The starting design is a 91-residue helical minibinder that sits with its first two helices against the target, a FeoB cytosolic helical domain-containing protein from Methanothrix. All structures and outcomes described here are model-based predictions, and none has been tested experimentally.

Target sequence, possibly a single domain of the protein: MPFIPAAASCGVLRLKINKVEEVIKECTALNGKYPKRWLAIKMLEGDERVMEQTRADLSSSQLAKILCIIKAGEAAIK

Starting binder sequence: SSKQDVIDAAIEILYAVVRRLESGESSASPNEKRLAKRAREVLRHMDDDFLKNPGISPKTLEIVVEALKEVAKSFPDIPPSVLSVIAALKS

The two are predicted to dock like this:
């Protein structure tokens, strides 16, 4: 099972989860299908099954926002 | 709505156990390490359920409840809300 890196710390990881969750809340096609926090965590983990199953329900703008959030922490850590 | 929120709360507790082991806490006891491994297994069962059929199976729900009971016994510093989450999952 993919694992969220512990090096991202509780604060940074929690912030990223919250940001992805906000994008999910705005997506009416996903509303009610999955627990929002679970989905946010799986997307941050890059789970291929989750990404493939939800890709059609995300607008290109929403997907871009999520991908940006996934990658943002690498720059901040350095 | 409220059911998904309770499930999310359970997931957050299980991930907190996993992160505690992997945050570099070198003092984690063998029981704590075993419980973190169990939490990871339970999370995998939940993943499989959500991906196959939206929702959580009764069998997986029982596994989650039992794991949360072990968490409540093994990590007294985890917030008292664990018992509330257990009660909500069973209702």
């Amino acid at each position: 099972m993919p694992f969220i890196p512990a090096a991202a710390s509780c604060g940074v990881l929690r912030l990223k989860i919250n940001k992805v969750e906000e994008v999910i809340k705005e997506c009416t096609a996903l509303n009610g299908k999955y627990p929002k926090r679970w989905l946010a965590i799986k997307m941050l983990e890059g789970d291929e099954r989750v990404m493939e199953q939800t890709r059609a329900d995300l607008s290109s703008s929403q997907l871009a926002k999520i991908l940006c959030i996934i990658k943002a922490g690498e720059a901040a850590i350095k | 709505s409220s059911k998904q929120d309770v499930i999310d709360a359970a997931i957050e507790i299980l991930y907190a156990v996993v992160r505690r082991l992997e945050s570099g806490e070198s003092s984690a006891s063998p029981n704590e390490k075993r419980l973190a491994k169990r939490a990871r297994e339970v999370l995998r069962h939940m993943d499989d359920d959500f991906l196959k059929n939206p929702g959580i199976s009764p069998k997986t729900l029982e596994i989650v409840v039992e794991a949360l009971k072990e968490v409540a016994k093994s990590f007294p510093d985890i917030p008292p809300s664990v018992l509330s989450v257990i009660a909500a999952l069973k209702s």

On binder helix 1, Gln4, Ile7 and Asp8 gather around target Pro35, and Asp8 hydrogen-bonds to the target backbone from Lys36 to Trp38. Further along, binder Ile11, Glu12 and Tyr15 meet target Trp38, Arg37 and Glu45, respectively. From helix 2, binder Asp47 and Phe50 also contact target Trp38, binder Asp47 and Asp48 form salt bridges with target Lys42 and Arg49, and binder Leu51 rests against target Arg49 and Val50. Each mutant is made from the best design so far, called the incumbent, and compared with it.

## Mutant 1: Ile11Gly

Ile11Gly removes the helix 1 side chain that lies against target Trp38. The mutant is predicted to bind less tightly than the incumbent and is dropped. No reliable bound arrangement emerges, so its contacts cannot be read. Glycine probably costs both the nonpolar contact with the indole ring and some helix stability.

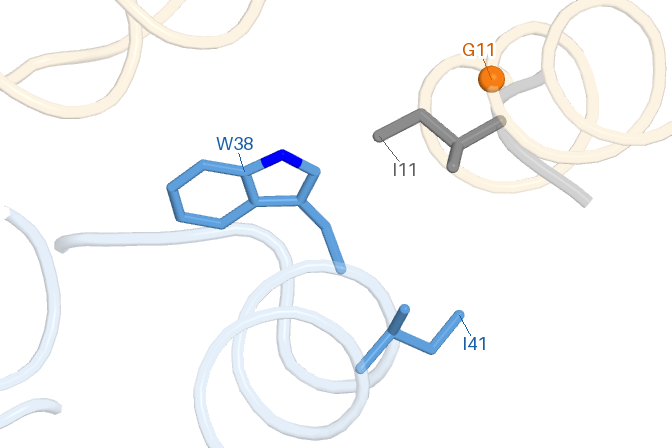
Ile11Gly is shown near target Trp38 and Ile41, with the old side chain in gray, the new residue in orange and target residues in blue. In every panel, a dashed line is a polar contact in that particular model; the text counts only contacts that most of the models share.

## Mutant 2: Ile11Tyr

Ile11Tyr replaces the same isoleucine, next to target Trp38, with an aromatic residue. The mutation pushes predicted binding sharply upward, and this mutant becomes the incumbent.

Tyr11 keeps the contact with target Trp38 and also reaches target Ile41. The binder shifts, bringing its Tyr15 against target Glu45, while its Ile7 and Asp8 leave target Pro35 and Asp8 loses its hydrogen bond to the target Lys36 backbone. Together, glycine, isoleucine and tyrosine suggest that this site rewards fuller coverage of the hydrophobic patch.

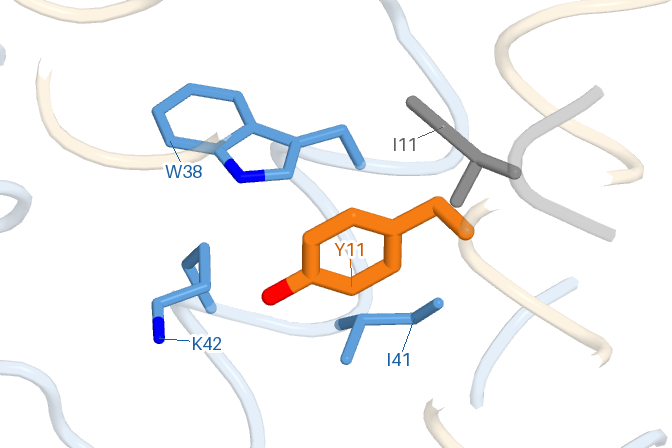
Ile11Tyr is shown with target Trp38, Ile41 and Lys42.

## Mutant 3: Leu51Phe

Leu51Phe enlarges a helix 2 residue that contacts target Trp38, Arg49 and Val50 and hydrogen-bonds through its backbone to target Gln53. The mutation is expected to weaken the complex and is not kept. Phenylalanine touches all of these residues, but the hydrogen bond disappears. The rigid ring may hold the binder backbone out of position.

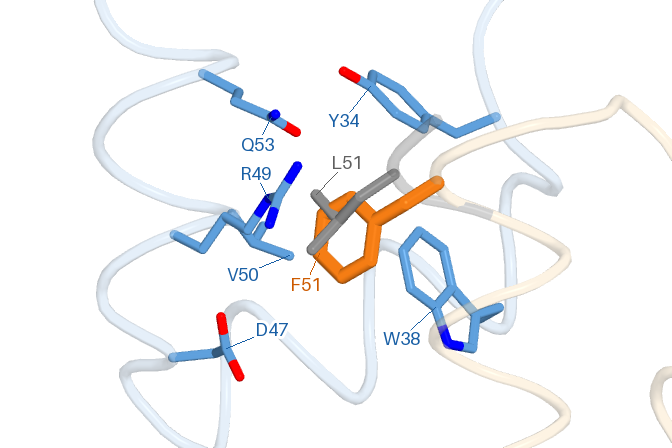
Leu51Phe is shown with target Trp38, Arg49, Val50 and Gln53.

## Mutant 4: Asp77Ser

Asp77Ser removes a charge from a binder loop that only grazes target Met1 and Pro2. The modelled complex is less tight than the incumbent's, so aspartate stays. Serine just brushes target Phe3, and such marginal contacts do not explain the loss.

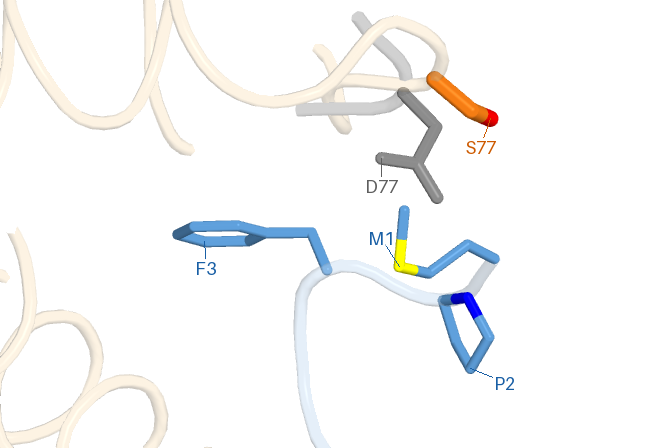
Asp77Ser is shown with target Met1, Pro2 and Phe3.

## Mutant 5: Glu12His

Glu12His changes a helix 1 glutamate that lies along target Arg37 and forms a salt bridge with it. The mutation pushes computed binding downward and is discarded. Histidine scarcely reaches the arginine, and binder Tyr11 and Tyr15 lose their packing against target Ile41 and Glu45, respectively. A mostly neutral imidazole probably cannot replace a charge pair that also steadies this stretch of helix on the target.

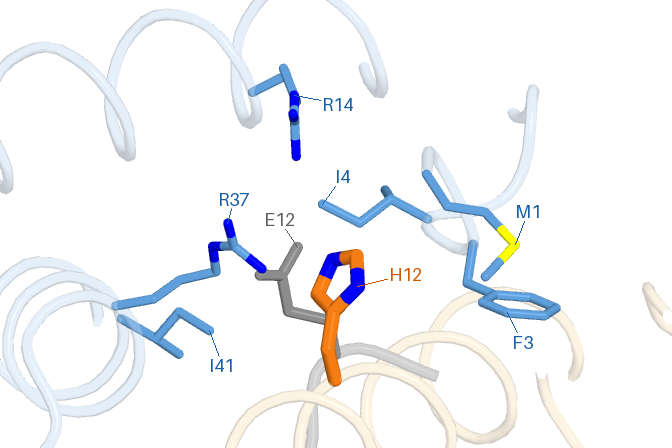
Glu12His is shown with target Arg14, Arg37 and Ile41.

## Mutant 6: Leu51Met

Leu51Met puts an unbranched chain in place of the leucine beside target Trp38, Arg49 and Val50. It is expected to leave the strength of the complex about unchanged, and the incumbent stands. Methionine keeps those contacts, leans on target Gln53 and preserves the backbone hydrogen bond to it. Its flexibility may allow a fit that phenylalanine cannot achieve.

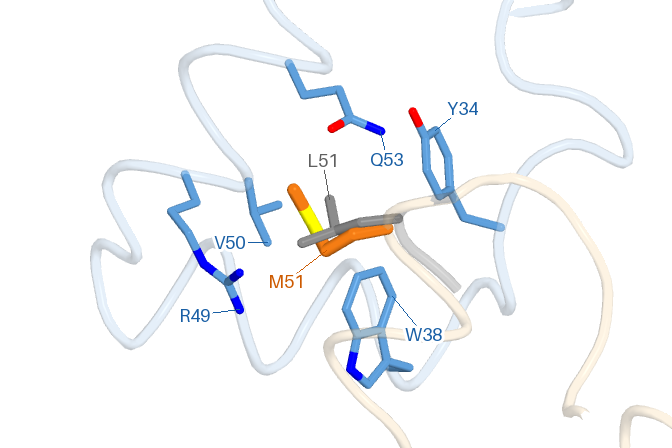
Leu51Met is shown with target Trp38, Arg49, Val50 and Gln53.

## Mutant 7: Arg19Asn

Arg19Asn shortens a helix 1 side chain that rests on target Leu13. The mutant is predicted to bind less tightly than the incumbent and is set aside. Asparagine makes no lasting contact, and binder Tyr15 loses its packing against target Glu45, although binder Asp8 gains contact with target Pro35 and the Trp38 backbone. Arginine probably contributes reach, since its long aliphatic stem can cover a leucine.

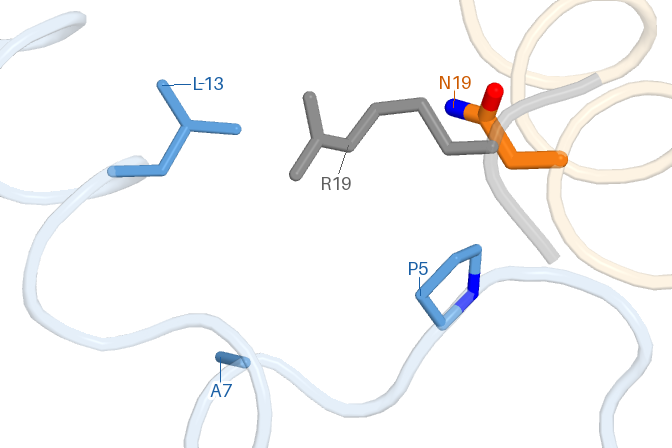
Arg19Asn is shown with target Pro5, Ala7 and Leu13.

## Mutant 8: Pro79Glu

Pro79Glu adds a charge at a binder loop position with no stable target contact. Predicted binding hardly moves, and proline is retained. The glutamate also finds no partner. The binder shifts so that its Ala9, Glu12 and Ile78 meet target Phe3, Ile4 and Pro5, respectively, without evident net benefit.

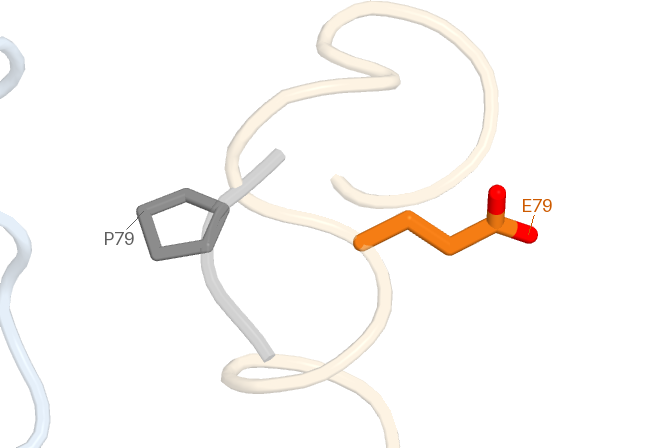
Pro79Glu is shown with the old binder laid onto the new pose and no target residue close enough to draw.

## Mutant 9: Val71Ile

Val71Ile slightly enlarges a helix 3 residue that does not consistently touch the target. The complex is expected to be about as strong as before, and the incumbent remains. Isoleucine likewise stays off the target, which probably explains why this conservative change matters little.

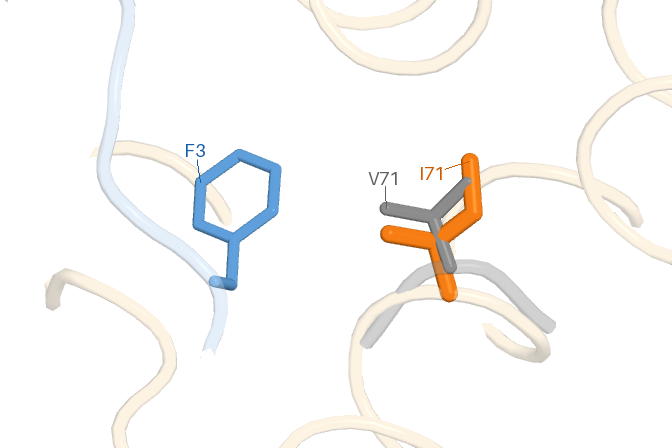
Val71Ile is shown with target Phe3.

## Mutant 10: Arg20Ala

Arg20Ala truncates a helix 1 arginine that hydrogen-bonds to the backbone of target Phe3 and contacts target Pro5. The mutant is modelled to bind about as tightly as the incumbent and is not adopted. Alanine meets target Ile4 instead, and binder Val82 picks up target Phe3. These nonpolar contacts may offset what is lost.

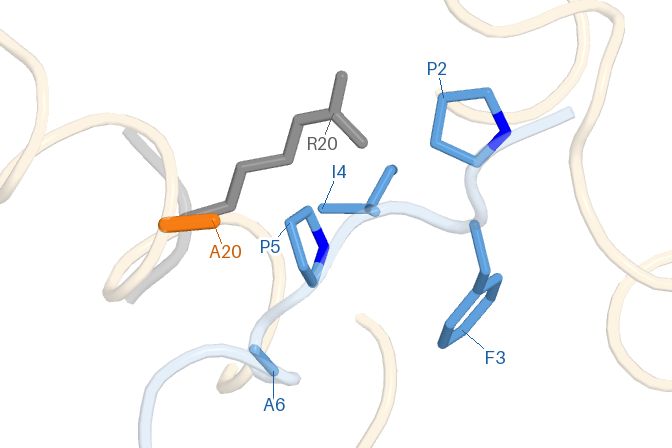
Arg20Ala is shown with target Phe3, Ile4 and Pro5.

## Mutant 11: Ile78Val

Ile78Val trims a binder loop residue that has no persistent partner on the target. The mutation leaves computed binding essentially level, so isoleucine stays. Valine has no partner either, suggesting that the removed carbon contributes little to the interface.

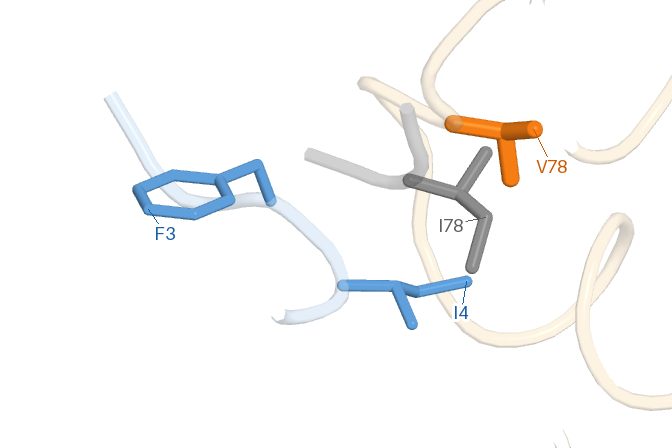
Ile78Val is shown with target Phe3 and Ile4.

## Mutant 12: Tyr15Ile

Tyr15Ile replaces a helix 1 tyrosine that lies against target Ile41 and Glu45 and hydrogen-bonds to the latter. It is expected to leave affinity about unchanged and is not carried forward. Isoleucine only skims both residues, while binder Glu12 gains contact with target Ile41. Either this compensates, or the tyrosine contacts are worth less than they appear.

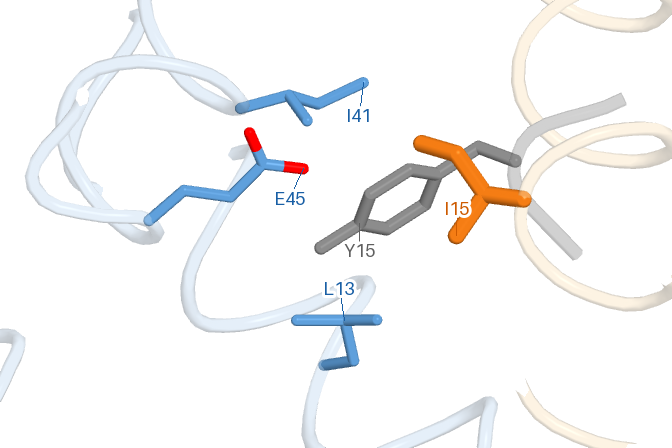
Tyr15Ile is shown with target Leu13, Ile41 and Glu45.

## Mutant 13: Phe75Tyr

Phe75Tyr adds a hydroxyl to a binder loop residue that sits against target Phe3. The predicted complex is about as tight as the incumbent's, and phenylalanine is retained. Tyrosine makes the same contact, so the shared ring appears sufficient.

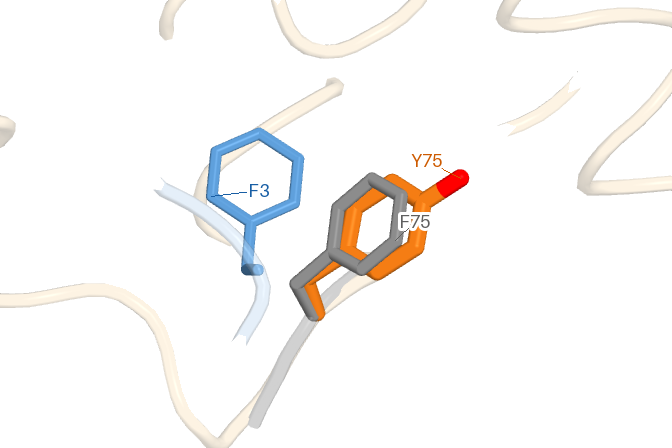
Phe75Tyr is shown with target Phe3.

## Mutant 14: Ala16Leu

Ala16Leu extends a small helix 1 residue that only brushes target Ile4 and Pro5. The mutation pushes predicted binding upward and joins Ile11Tyr in the incumbent.

Leucine reaches target Leu13 and Arg14, both in a helix. The binder shifts, its Asp8 gaining contact with target Pro35 and hydrogen bonds to the target backbone at Lys36 and Arg37, while binder Asp47 loses its packing against target Trp38. Leucine probably fills space that alanine leaves open, burying nonpolar surface on the target leucine and the arginine stem.

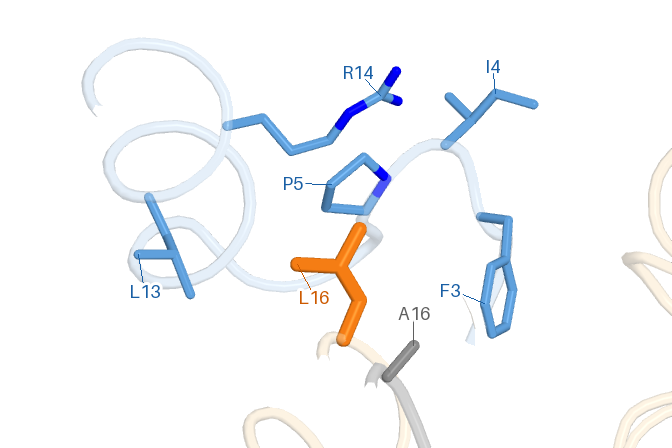
Ala16Leu is shown with target Ile4, Pro5, Leu13 and Arg14.

## Mutant 15: Asp47Gln

Asp47Gln neutralizes a binder helix 2 aspartate that hydrogen-bonds to target Trp38 and forms a salt bridge with target Lys42, but also lies near the like charge of the target's own Asp47. The mutation is expected to weaken the complex greatly and is rejected.

Glutamine touches target Trp38 and Lys42 and hydrogen-bonds to the lysine, but the salt bridge and the hydrogen bond to tryptophan are gone. Elsewhere, binder Val17 meets target Ile4 and binder Leu51 leaves target Val50. The carboxylate's interactions apparently outweigh any repulsion from the neighboring acid.

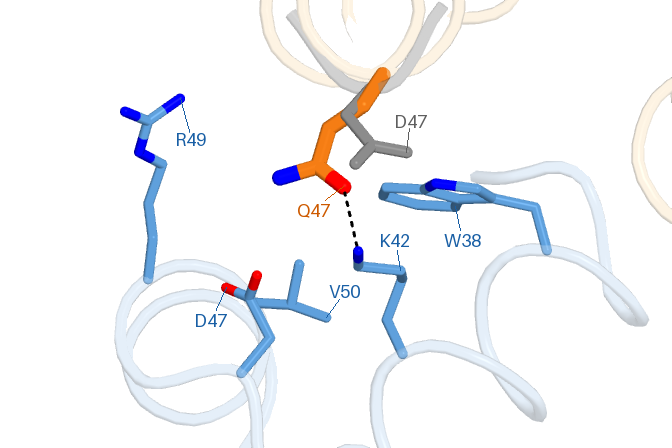
Binder Asp47Gln is shown with target Trp38, Lys42, Asp47 and Val50.

## Mutant 16: Asp8Val

Asp8Val places a nonpolar side chain where a helix 1 aspartate contacts target Pro35 and Arg37 and hydrogen-bonds to the target backbone from Lys36 to Trp38. The mutant is predicted to bind more tightly than the incumbent and replaces it.

Valine keeps the packing without the hydrogen bonds. Binder Arg40 gains a salt bridge with target Glu45, and binder Asp47 and Val82 settle against target Trp38 and Phe3. Meanwhile, binder Tyr15 loses its hydrogen bond to target Glu45, and binder Leu51 leaves target Val50. Burying a carboxylate requires stripping away its water, so valine may cover the same surface at lower cost, although the changes elsewhere could also contribute.

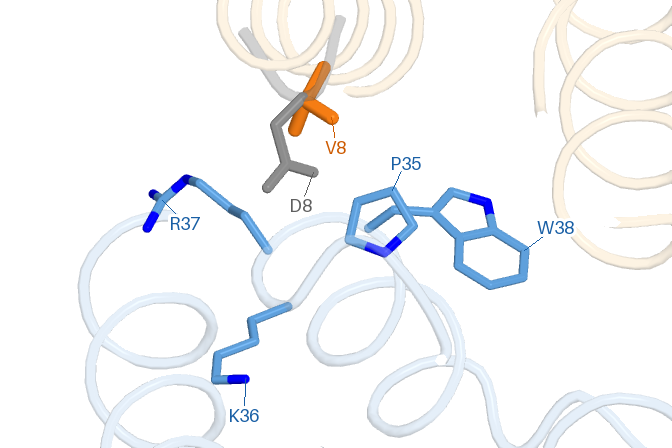
Asp8Val is shown with target Pro35, Lys36, Arg37 and Trp38.

## Mutant 17: Gly24Val

Gly24Val adds a side chain late in helix 1, where glycine makes no regular contact with the target. Modelled binding stays roughly where it is, and glycine is kept. Valine also fails to engage the target, so the added nonpolar surface probably goes unused.

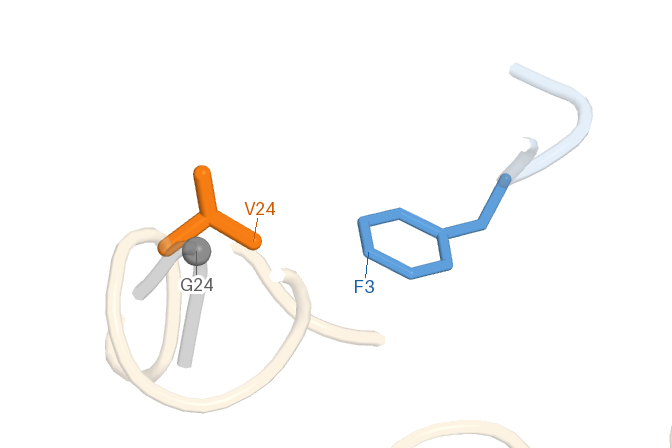
Gly24Val is shown with target Phe3.

## Mutant 18: Tyr15Phe

Tyr15Phe removes the hydroxyl from a helix 1 ring that now contacts target Leu13, Ile41 and Glu45. It is expected to leave the complex about equally strong, and the incumbent holds.

Phenylalanine keeps these contacts and adds target Ile17, while binder Tyr11 gains a hydrogen bond to target Lys42. However, binder Arg40 loses its salt bridge, and binder Ile13 and Val82 leave target Phe3. As with isoleucine at this position, the hydroxyl appears dispensable.

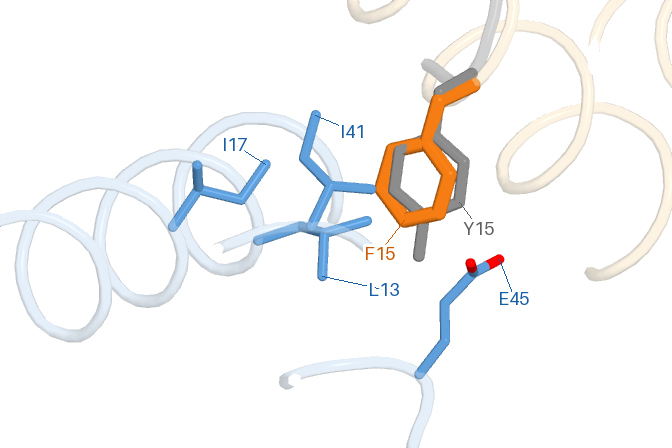
Tyr15Phe is shown with target Leu13, Ile17, Ile41 and Glu45.

## Mutant 19: Asp47Thr

Asp47Thr substitutes a small, neutral polar residue for the binder aspartate that engages target Trp38 and Lys42. The mutant is computed to bind less tightly than the incumbent and is dropped.

Like glutamine, threonine touches both residues and hydrogen-bonds to the lysine, but lacks the salt bridge and the hydrogen bond to tryptophan. Binder Val8 gains contact with target Trp38, and binder Tyr11 with target Lys42, while binder Glu12 loses its packing against target Arg37 and binder Arg40 loses its salt bridge. Both substitutions suggest that the site favors a carboxylate over a neutral polar group.

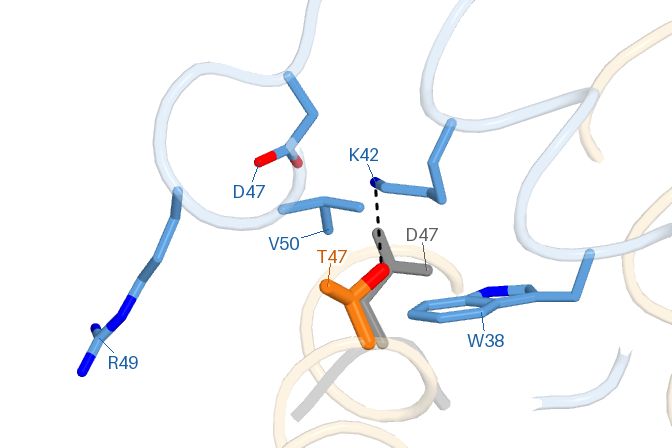
Binder Asp47Thr is shown with target Trp38, Lys42 and Asp47.

## The resulting design

The best design carries Asp8Val, Ile11Tyr and Ala16Leu, all on helix 1. It is predicted to bind far better than the starting design, and its interface is modelled with confidence.

Final binder sequence: SSKQDVIVAAYEILYLVVRRLESGESSASPNEKRLAKRAREVLRHMDDDFLKNPGISPKTLEIVVEALKEVAKSFPDIPPSVLSVIAALKS

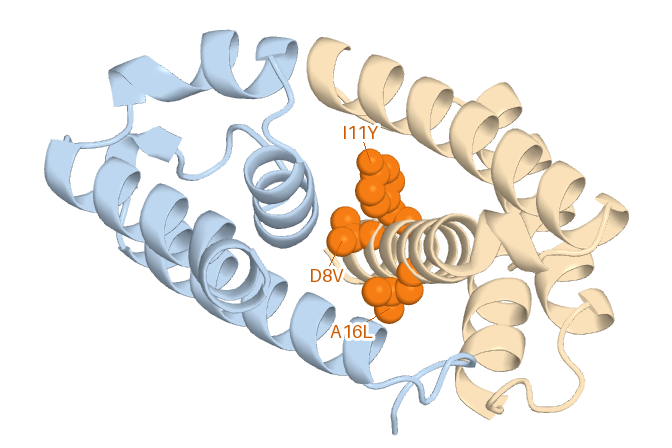
The whole final complex is shown with the target in pale blue, the binder in pale orange and the side chains that differ from the start as orange spheres.

## What the target favors

The predictions favor a largely hydrophobic face on binder helix 1. It has valine at position 8 against target Pro35 and Arg37, a large aromatic at 11 across target Trp38 and Ile41, and leucine at 16 against target Leu13 and Arg14. A long side chain at binder position 19 extends the coverage of target Leu13. They also favor well-placed acids, with binder Glu12 pairing with target Arg14 and Arg37, and binder Asp47 engaging target Lys42 and Trp38. At binder position 51, leucine or methionine suits the surface around target Trp38 and Arg49.

The predictions argue against neutral replacements for the binder acids at 12 and 47, glycine at 11, asparagine at 19, phenylalanine at 51 and, for unclear reasons, serine at 77. Binder position 15 tolerates other hydrophobic residues, and the mutations tried at 20, 24, 71, 75, 78 and 79 make little difference. Overall, the modelled interface rewards covering the target's nonpolar helical surface while keeping acids opposite its Arg37 and Lys42.